# Tuning a minibinder against cyclic pyranopterin monophosphate synthase

Cyclic pyranopterin monophosphate synthase is a bacterial enzyme that helps build the molybdenum cofactor. The site considered here spans a short, arginine-rich helix, its flanking loops and two neighbouring segments. All structures and outcomes below come from computation, not experiment.

The target sequence: MAKLSHVDGRGKAKMVDVGAKAVTRREAAASAFVKLGPATLRLVRRNALAKGDVLNTARLAGIQAAKRAFELIPLAHPIPLESVAVDLEVLKTGVRVRCRVAAEAKTGAEMEALTGAAVAALTVYDMVKAVERGAVIGRLRLEFKSGGKSGTFRRRP

The starting binder, 89 residues long: SDWEIRTSDGRTYSLEELVEILMRDPEVMRVFAEVVADEENFYEGVEALEKEIARKYGPLAKDLRTGRILTPEESLAVVTNQLFPRVLQ

Here is the predicted structure of the unmutated complex.
Amino acid sequence: MAKLSHVDGRGKAKMVDVGAKAVTRREAAASAFVKLGPATLRLVRRNALAKGDVLNTARLAGIQAAKRAFELIPLAHPIPLESVAVDLEVLKTGVRVRCRVAAEAKTGAEMEALTGAAVAALTVYDMVKAVERGAVIGRLRLEFKSGGKSGTFRRRP
Amino acid sequence: SDWEIRTSDGRTYSLEELVEILMRDPEVMRVFAEVVADEENFYEGVEALEKEIARKYGPLAKDLRTGRILTPEESLAVVTNQLFPRVLQ
Repeated sequence: MAKLSHVDGRGKAKMVDVGAKAVTRREAAASAFVKLGPATLRLVRRNALAKGDVLNTARLAGIQAAKRAFELIPLAHPIPLESVAVDLEVLKTGVRVRCRVAAEAKTGAEMEALTGAAVAALTVYDMVKAVERGAVIGRLRLEFKSGGKSGTFRRRP
Repeated sequence: SDWEIRTSDGRTYSLEELVEILMRDPEVMRVFAEVVADEENFYEGVEALEKEIARKYGPLAKDLRTGRILTPEESLAVVTNQLFPRVLQ
């Protein structure tokens, strides 16, 4: 976080002061991709890895992480999430992770979505690394956000 | 890589050596070509490829220094994954 803050005009603060902001509905979605070999992906699909059910474990890890994003991202405000969904899709070249969140809050929820996607991807990596140490996590990105004064963002295809 | 793999005939190969042997095996490569040609049934094709490798060379055993022994199925996946970039390059 290197964003310069804007507060009541008495000086700069390192964390944005949201005290005077209204609570509004905030939505965000993020994605990540874990590039994996075809036989690793078959093991994932068949739930045949010795460490257990990769997709379900990663889904739960992402949900937990999204709710705890403020503990990991130093300048993020705590946000009481009303919903968190993490979906993982096994594709021919890897696993696509999507994390969607919603909250009534004074600040946006994009870091919660990004953190959920990131930790779900890390969990996939951890559970397959004995078979594929060279797995690559990439394309961690925000796909959508809505709410707040900065308006709506939607990543084009 | 540092992987050592023992095949059913008792011989030990590096991962790279075993992959080269598979690339010269006509039946393995015939099945590989079928997997690549049939995108709609890709995962079933990967399973068929692994079964052919296991039928002729398996079960595969690997010596792990990391404190966890891979199952034969996991060992087969390591070998099978390496075959794809070697053939498709």

The binder meets the site mainly through its third and fourth helices. They lie against the target's P38–R46 helix and reach towards target L91 and K92 in one direction, and A130 and V131 in another. Each round is compared with the baseline, the best design up to that point.

## Round 1: Y43H and E74N

With Y43H and E74N, the modelled interface deteriorates sharply. In the baseline, binder Y43 rests against target R45 and hydrogen-bonds to the backbone of L91. Binder E74 touches target V131 and hydrogen-bonds to the backbone of A50. The shorter, polar replacements may fill these spaces poorly, but the variant cannot be placed reliably, and neither mutation can be singled out.

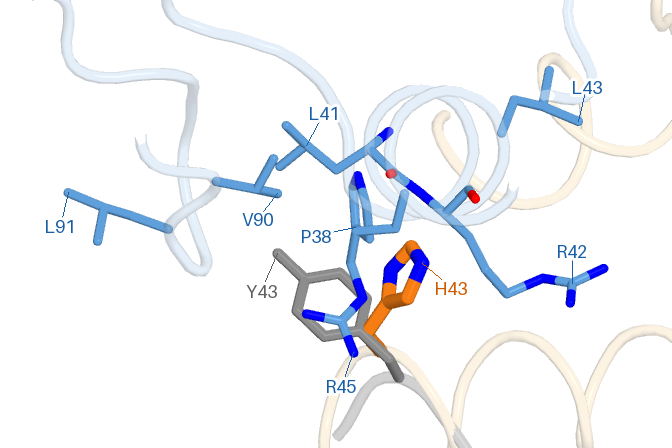
Y43H laid onto the earlier pose near target R45 and L91, with the old side chain gray, the new one orange and target residues blue. Here and below, any dashes link polar atoms that lie close in one sampled model; the text follows the consensus of the predictions, so the two can differ.

## Round 2: E47M and E50N

The modelled interface deteriorates under E47M and E50N. Both binder glutamates meet target R42, E47 by packing and E50 through a salt bridge. The variant's pose is uncertain, though removing negative charge beside an arginine is a plausible cause.

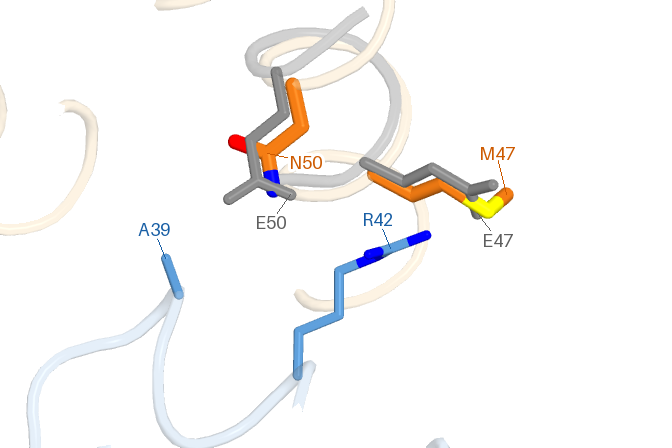
E47M and E50N with target A39 and R42.

## Round 3: E20R

E20R leaves the modelled interface essentially unchanged. The position lies in the binder's first helix, where neither side chain makes lasting contact with the target.

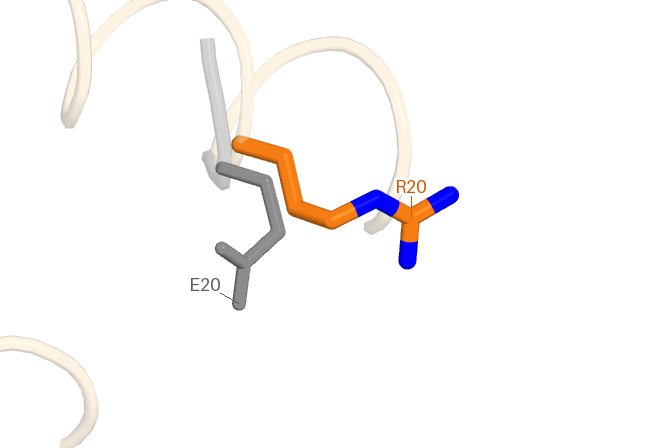
E20R, with no target residue close enough to draw.

## Round 4: E73D

After E73D, the modelled interface holds level. Binder E73 forms salt bridges with target R42 and R46 and leans on L43, whereas the shorter aspartate only grazes R42 and L43. Those bridges appear dispensable here, at least while the negative charge remains.

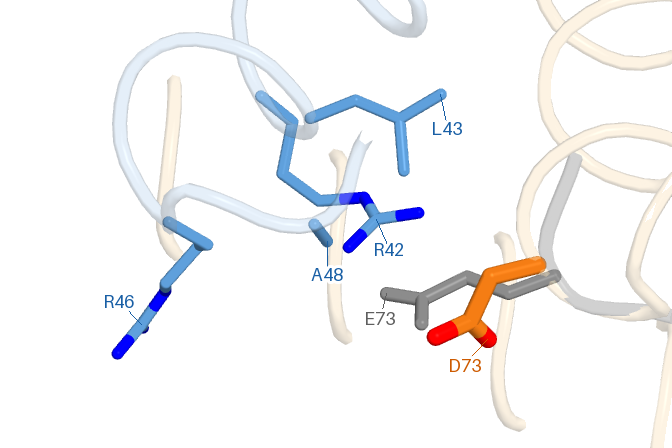
E73D with target R42, L43, R46 and A48.

## Round 5: W3F and E34A

W3F with E34A makes no real difference to the modelled interface. Binder W3 brushes target A130, and phenylalanine brushes both A130 and V131, while position 34 has no stable contact either way. Binder L70 and E73 lose some contacts at no evident cost. The starting design remains the baseline.

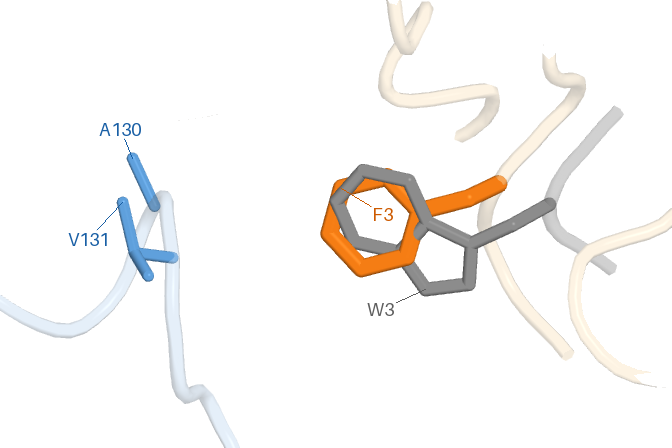
W3F beside target A130 and V131.

## Round 6: E39Y and N81T

E39Y and N81T make the modelled interface deteriorate badly. Binder E39 pairs with target K92, a salt bridge that tyrosine cannot form. Binder N81 nestles against target G37 and A39, hydrogen-bonding to the backbone of A39 and T40 and to the T40 side chain.

Asparagine suits the exposed backbone at the start of a helix, and shorter, branched threonine may be unable to reproduce those bonds. With no dependable pose for the variant, the blame stays shared.

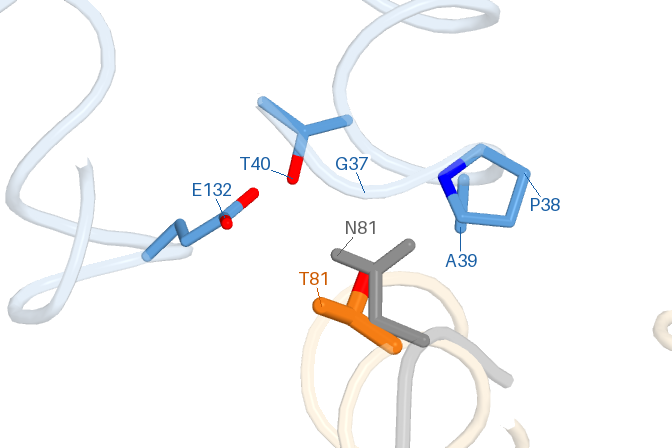
N81T with target G37, P38, A39, T40 and E132.

## Round 7: R6E and F42L

The modelled interface improves with R6E and F42L. Binder position 6, on the first strand, has no persistent target contact before or after. Binder F42 lies against target P38 and K92, and the smaller leucine keeps only K92.

Elsewhere, binder D63 gains a salt bridge to target R133, although binder R65 brings a like charge near it. The bridges from binder E39 to target K92 and from binder E73 to target R42 disappear. These mixed changes do not clearly explain the gain, and both mutations enter the baseline.

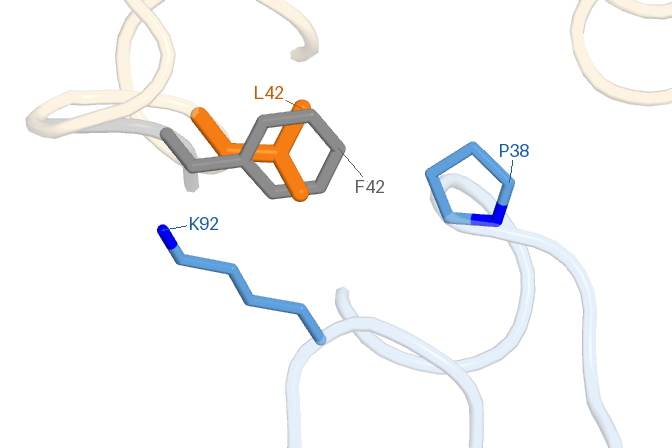
F42L with target P38 and K92.

## Round 8: E50Y and E73D

Combining E50Y with E73D, the modelled interface deteriorates steeply. The new tyrosine touches target A39 and R42 and hydrogen-bonds to the A39 backbone, but the salt bridge to R42 is gone. The aspartate also gives up the bridge to target R46.

Since E73D alone was neutral on the earlier baseline, suspicion falls on E50Y, or on weakening both acidic positions at once.

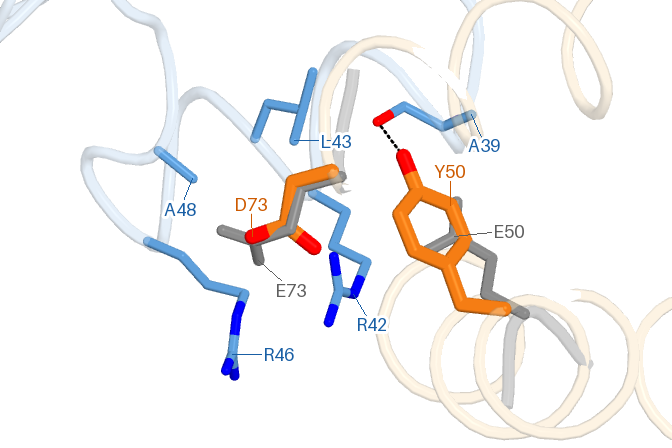
E50Y and E73D with target A39, R42, L43, R46 and A48.

## Round 9: E20R

On the current baseline, E20R again leaves the modelled interface much as it was. Neither residue engages the target, which probably explains why the charge reversal matters so little.

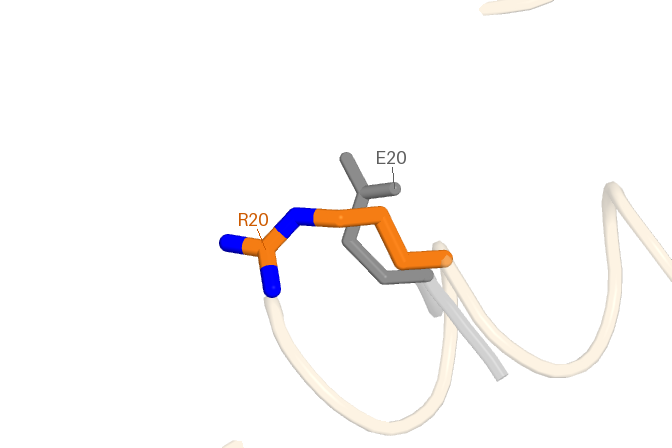
E20R, with no target residue within drawing range.

## Round 10: E47D and E74L

The modelled interface stays about the same with E47D and E74L. Binder D47 retains the packing and salt bridge that E47 makes with target R42 in this baseline. Binder L74 loses the hydrogen bond to the target's A50 backbone but settles against L43 and V131. Hydrophobic contact may compensate for the missing bond, something round 1's asparagine would do poorly.

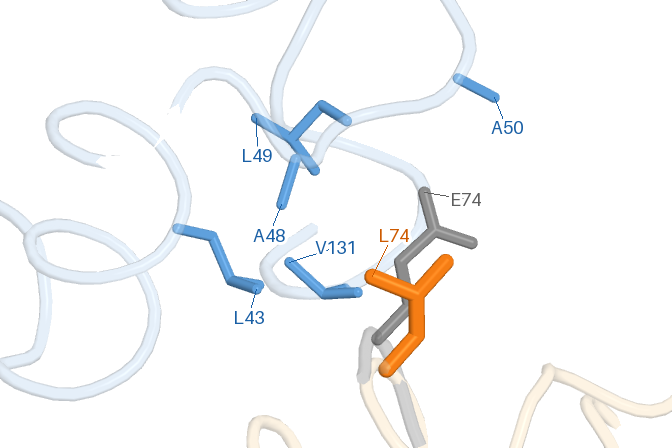
E74L among target L43, A48, L49, A50 and V131.

## Round 11: Y43F

Y43F improves the modelled interface. The binder's ring still sits against target L41, R42 and R45, but without its hydroxyl it no longer hydrogen-bonds to the L91 backbone. The bridge from binder D63 to target R133 also goes.

The likely reading is that the ring does the useful work, and that the hydrogen bond does not repay the cost of taking a hydroxyl out of water. Y43F is carried forward.

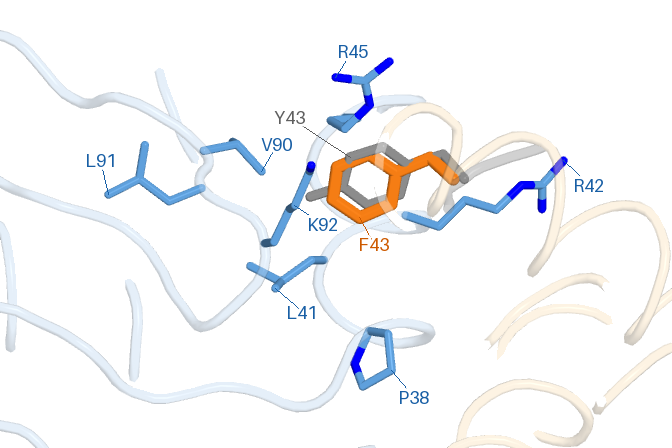
Y43F with target P38, L41, R42, R45, V90, L91 and K92.

## Round 12: P85R

With P85R, the modelled interface improves. The proline, in the binder's fourth helix, has no lasting target contact, while arginine reaches target E132 and forms a salt bridge. Proline also interrupts a helix's backbone hydrogen bonding, so replacing it may steady the segment carrying binder N81 and F84. P85R joins the baseline.

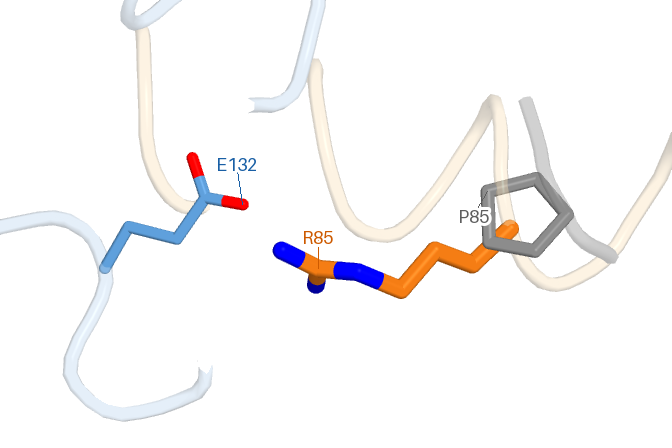
P85R beside target E132.

## Round 13: L70F

L70F causes the modelled interface to deteriorate. Binder L70, in a loop, rests on target A130, and phenylalanine touches V131 as well. The contacts do not account for the loss, though the rigid ring may be an awkward fit.

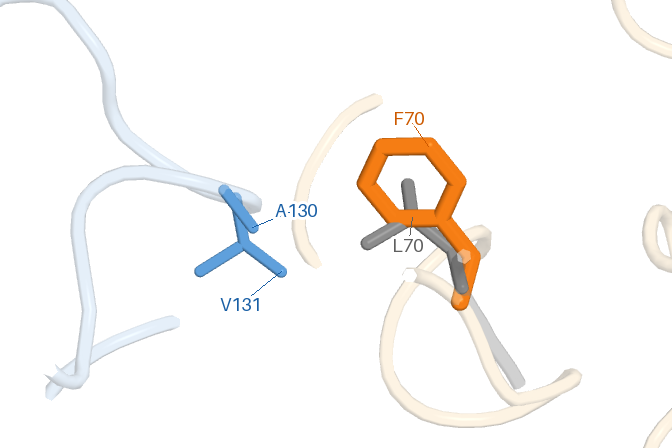
L70F with target A130 and V131.

## Round 14: V46D

The modelled interface deteriorates heavily with V46D. Binder V46 fits against target A39 and R42, but aspartate makes only glancing contact with R42 and forms no salt bridge. Neighbouring contacts shift too, with binder L42 leaving target K92 and binder F43 leaving target L41. Even beside an arginine, this spot seems to need a nonpolar side chain, probably because a charge is costly to bury.

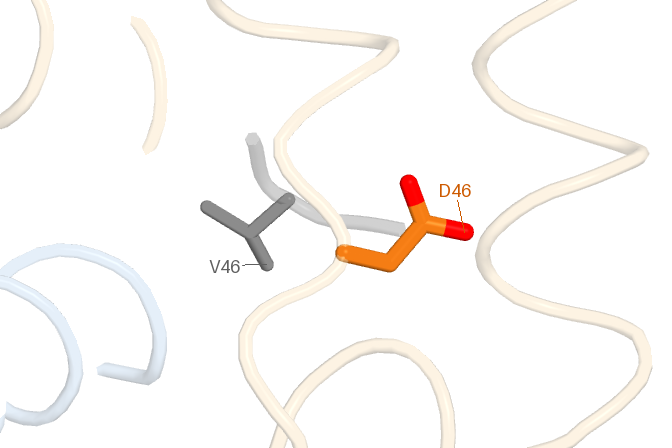
V46D with the old binder laid onto the new pose, and no target residue near enough to draw.

## Round 15: L42W

L42W has no appreciable effect on the modelled interface. In this baseline binder L42 touches target P38 and K92, and tryptophan does the same. The position evidently has room for hydrophobic side chains of quite different sizes, so smaller bulk alone is unlikely to explain round 7.

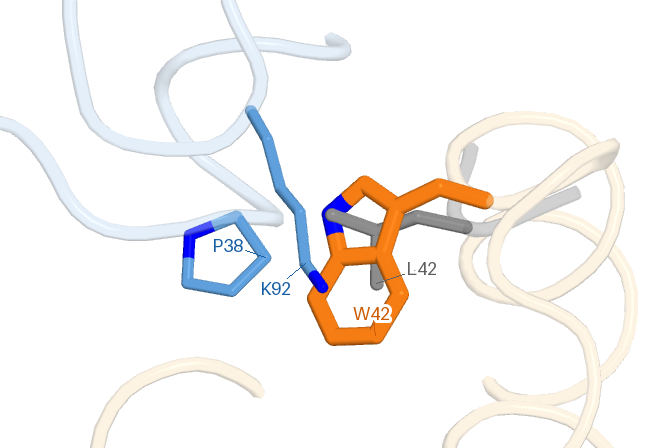
L42W with target P38 and K92.

## Round 16: E47V and E73R

Under E47V and E73R, the modelled interface deteriorates severely. Binder V47 still touches target R42 but cannot form a salt bridge. Binder R73 lies against target L43 and A48, losing the bridge to R46 and adding positive charge near the target's arginines. Aspartate was tolerated at each position, which points to charge mattering more than length, although the two effects cannot be separated.

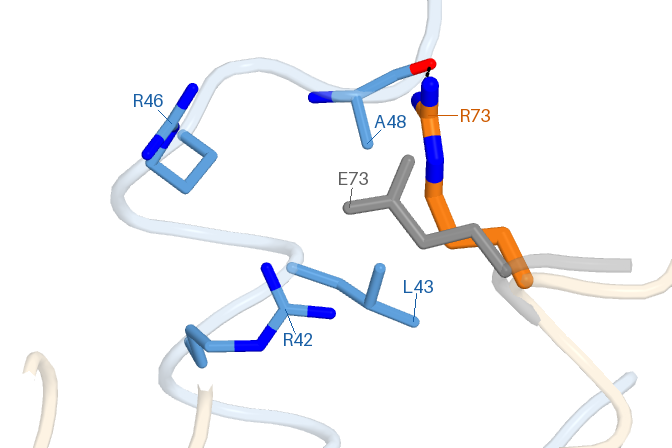
E73R with target R42, L43, R46 and A48.

## Round 17: R85I

R85I leaves the modelled interface about level, and the baseline keeps its arginine. Isoleucine loses the salt bridge to target E132 and finds no stable contact in its place. This suggests that round 12's gain owed more to removing proline than to pairing charges.

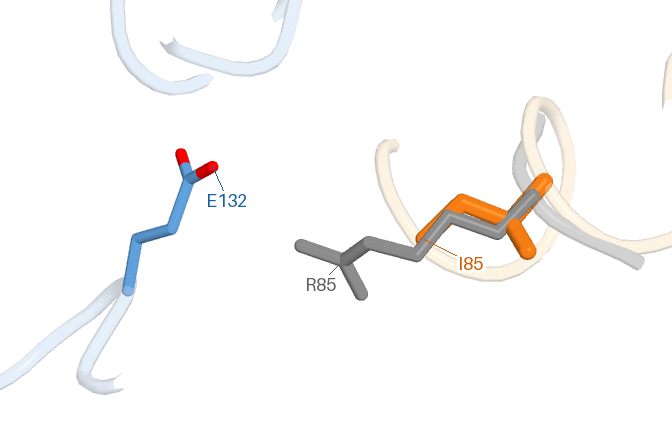
R85I beside target E132.

## The best design

The best design is the one from round 12, carrying R6E, F42L, Y43F and P85R. Its modelled interface is confidently placed and greatly improved over the start.

Its sequence: SDWEIETSDGRTYSLEELVEILMRDPEVMRVFAEVVADEENLFEGVEALEKEIARKYGPLAKDLRTGRILTPEESLAVVTNQLFRRVLQ

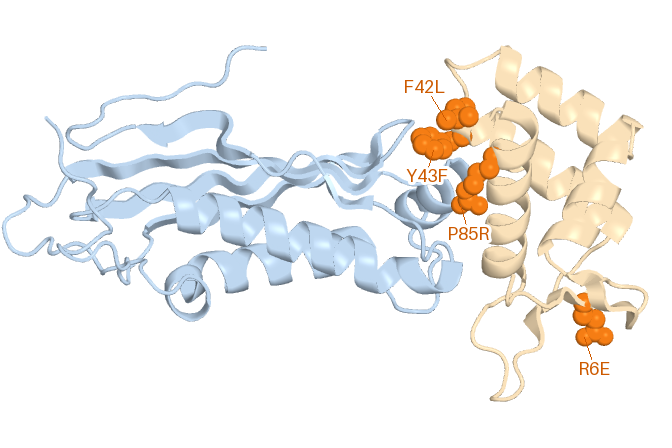
The final complex, with the target pale blue, the binder pale orange and the side chains that differ from the start as orange spheres.

## What this target wants from a binder

The predictions favor nonpolar contact along the target's short helix. Binder V46 covers target A39 and R42, and a hydroxyl-free ring at binder 43 lies against target L41, R42, R45 and V90. Binder 42, facing target P38 and K92, accepts leucine or tryptophan. Binder A77, T80 and F84 extend the packing around target P38 and A39, though they were never varied.

Around that core, the predictions favor acidic residues at binder 47, 50 and 73, facing target R42 and R46. They also support keeping binder N81 for its hydrogen bonds at the start of the target helix. Most of the evidence for these positions comes from paired mutations.

Near target A130 and V131, leucine is preferred to phenylalanine at binder 70, while binder 74 tolerates glutamate or leucine. Binder 85 does as well with isoleucine as with arginine.

The changes predicted to be best avoided are an acid at binder 46, a proline at 85, and stripping or reversing the negative charge opposite the target's arginine-rich helix.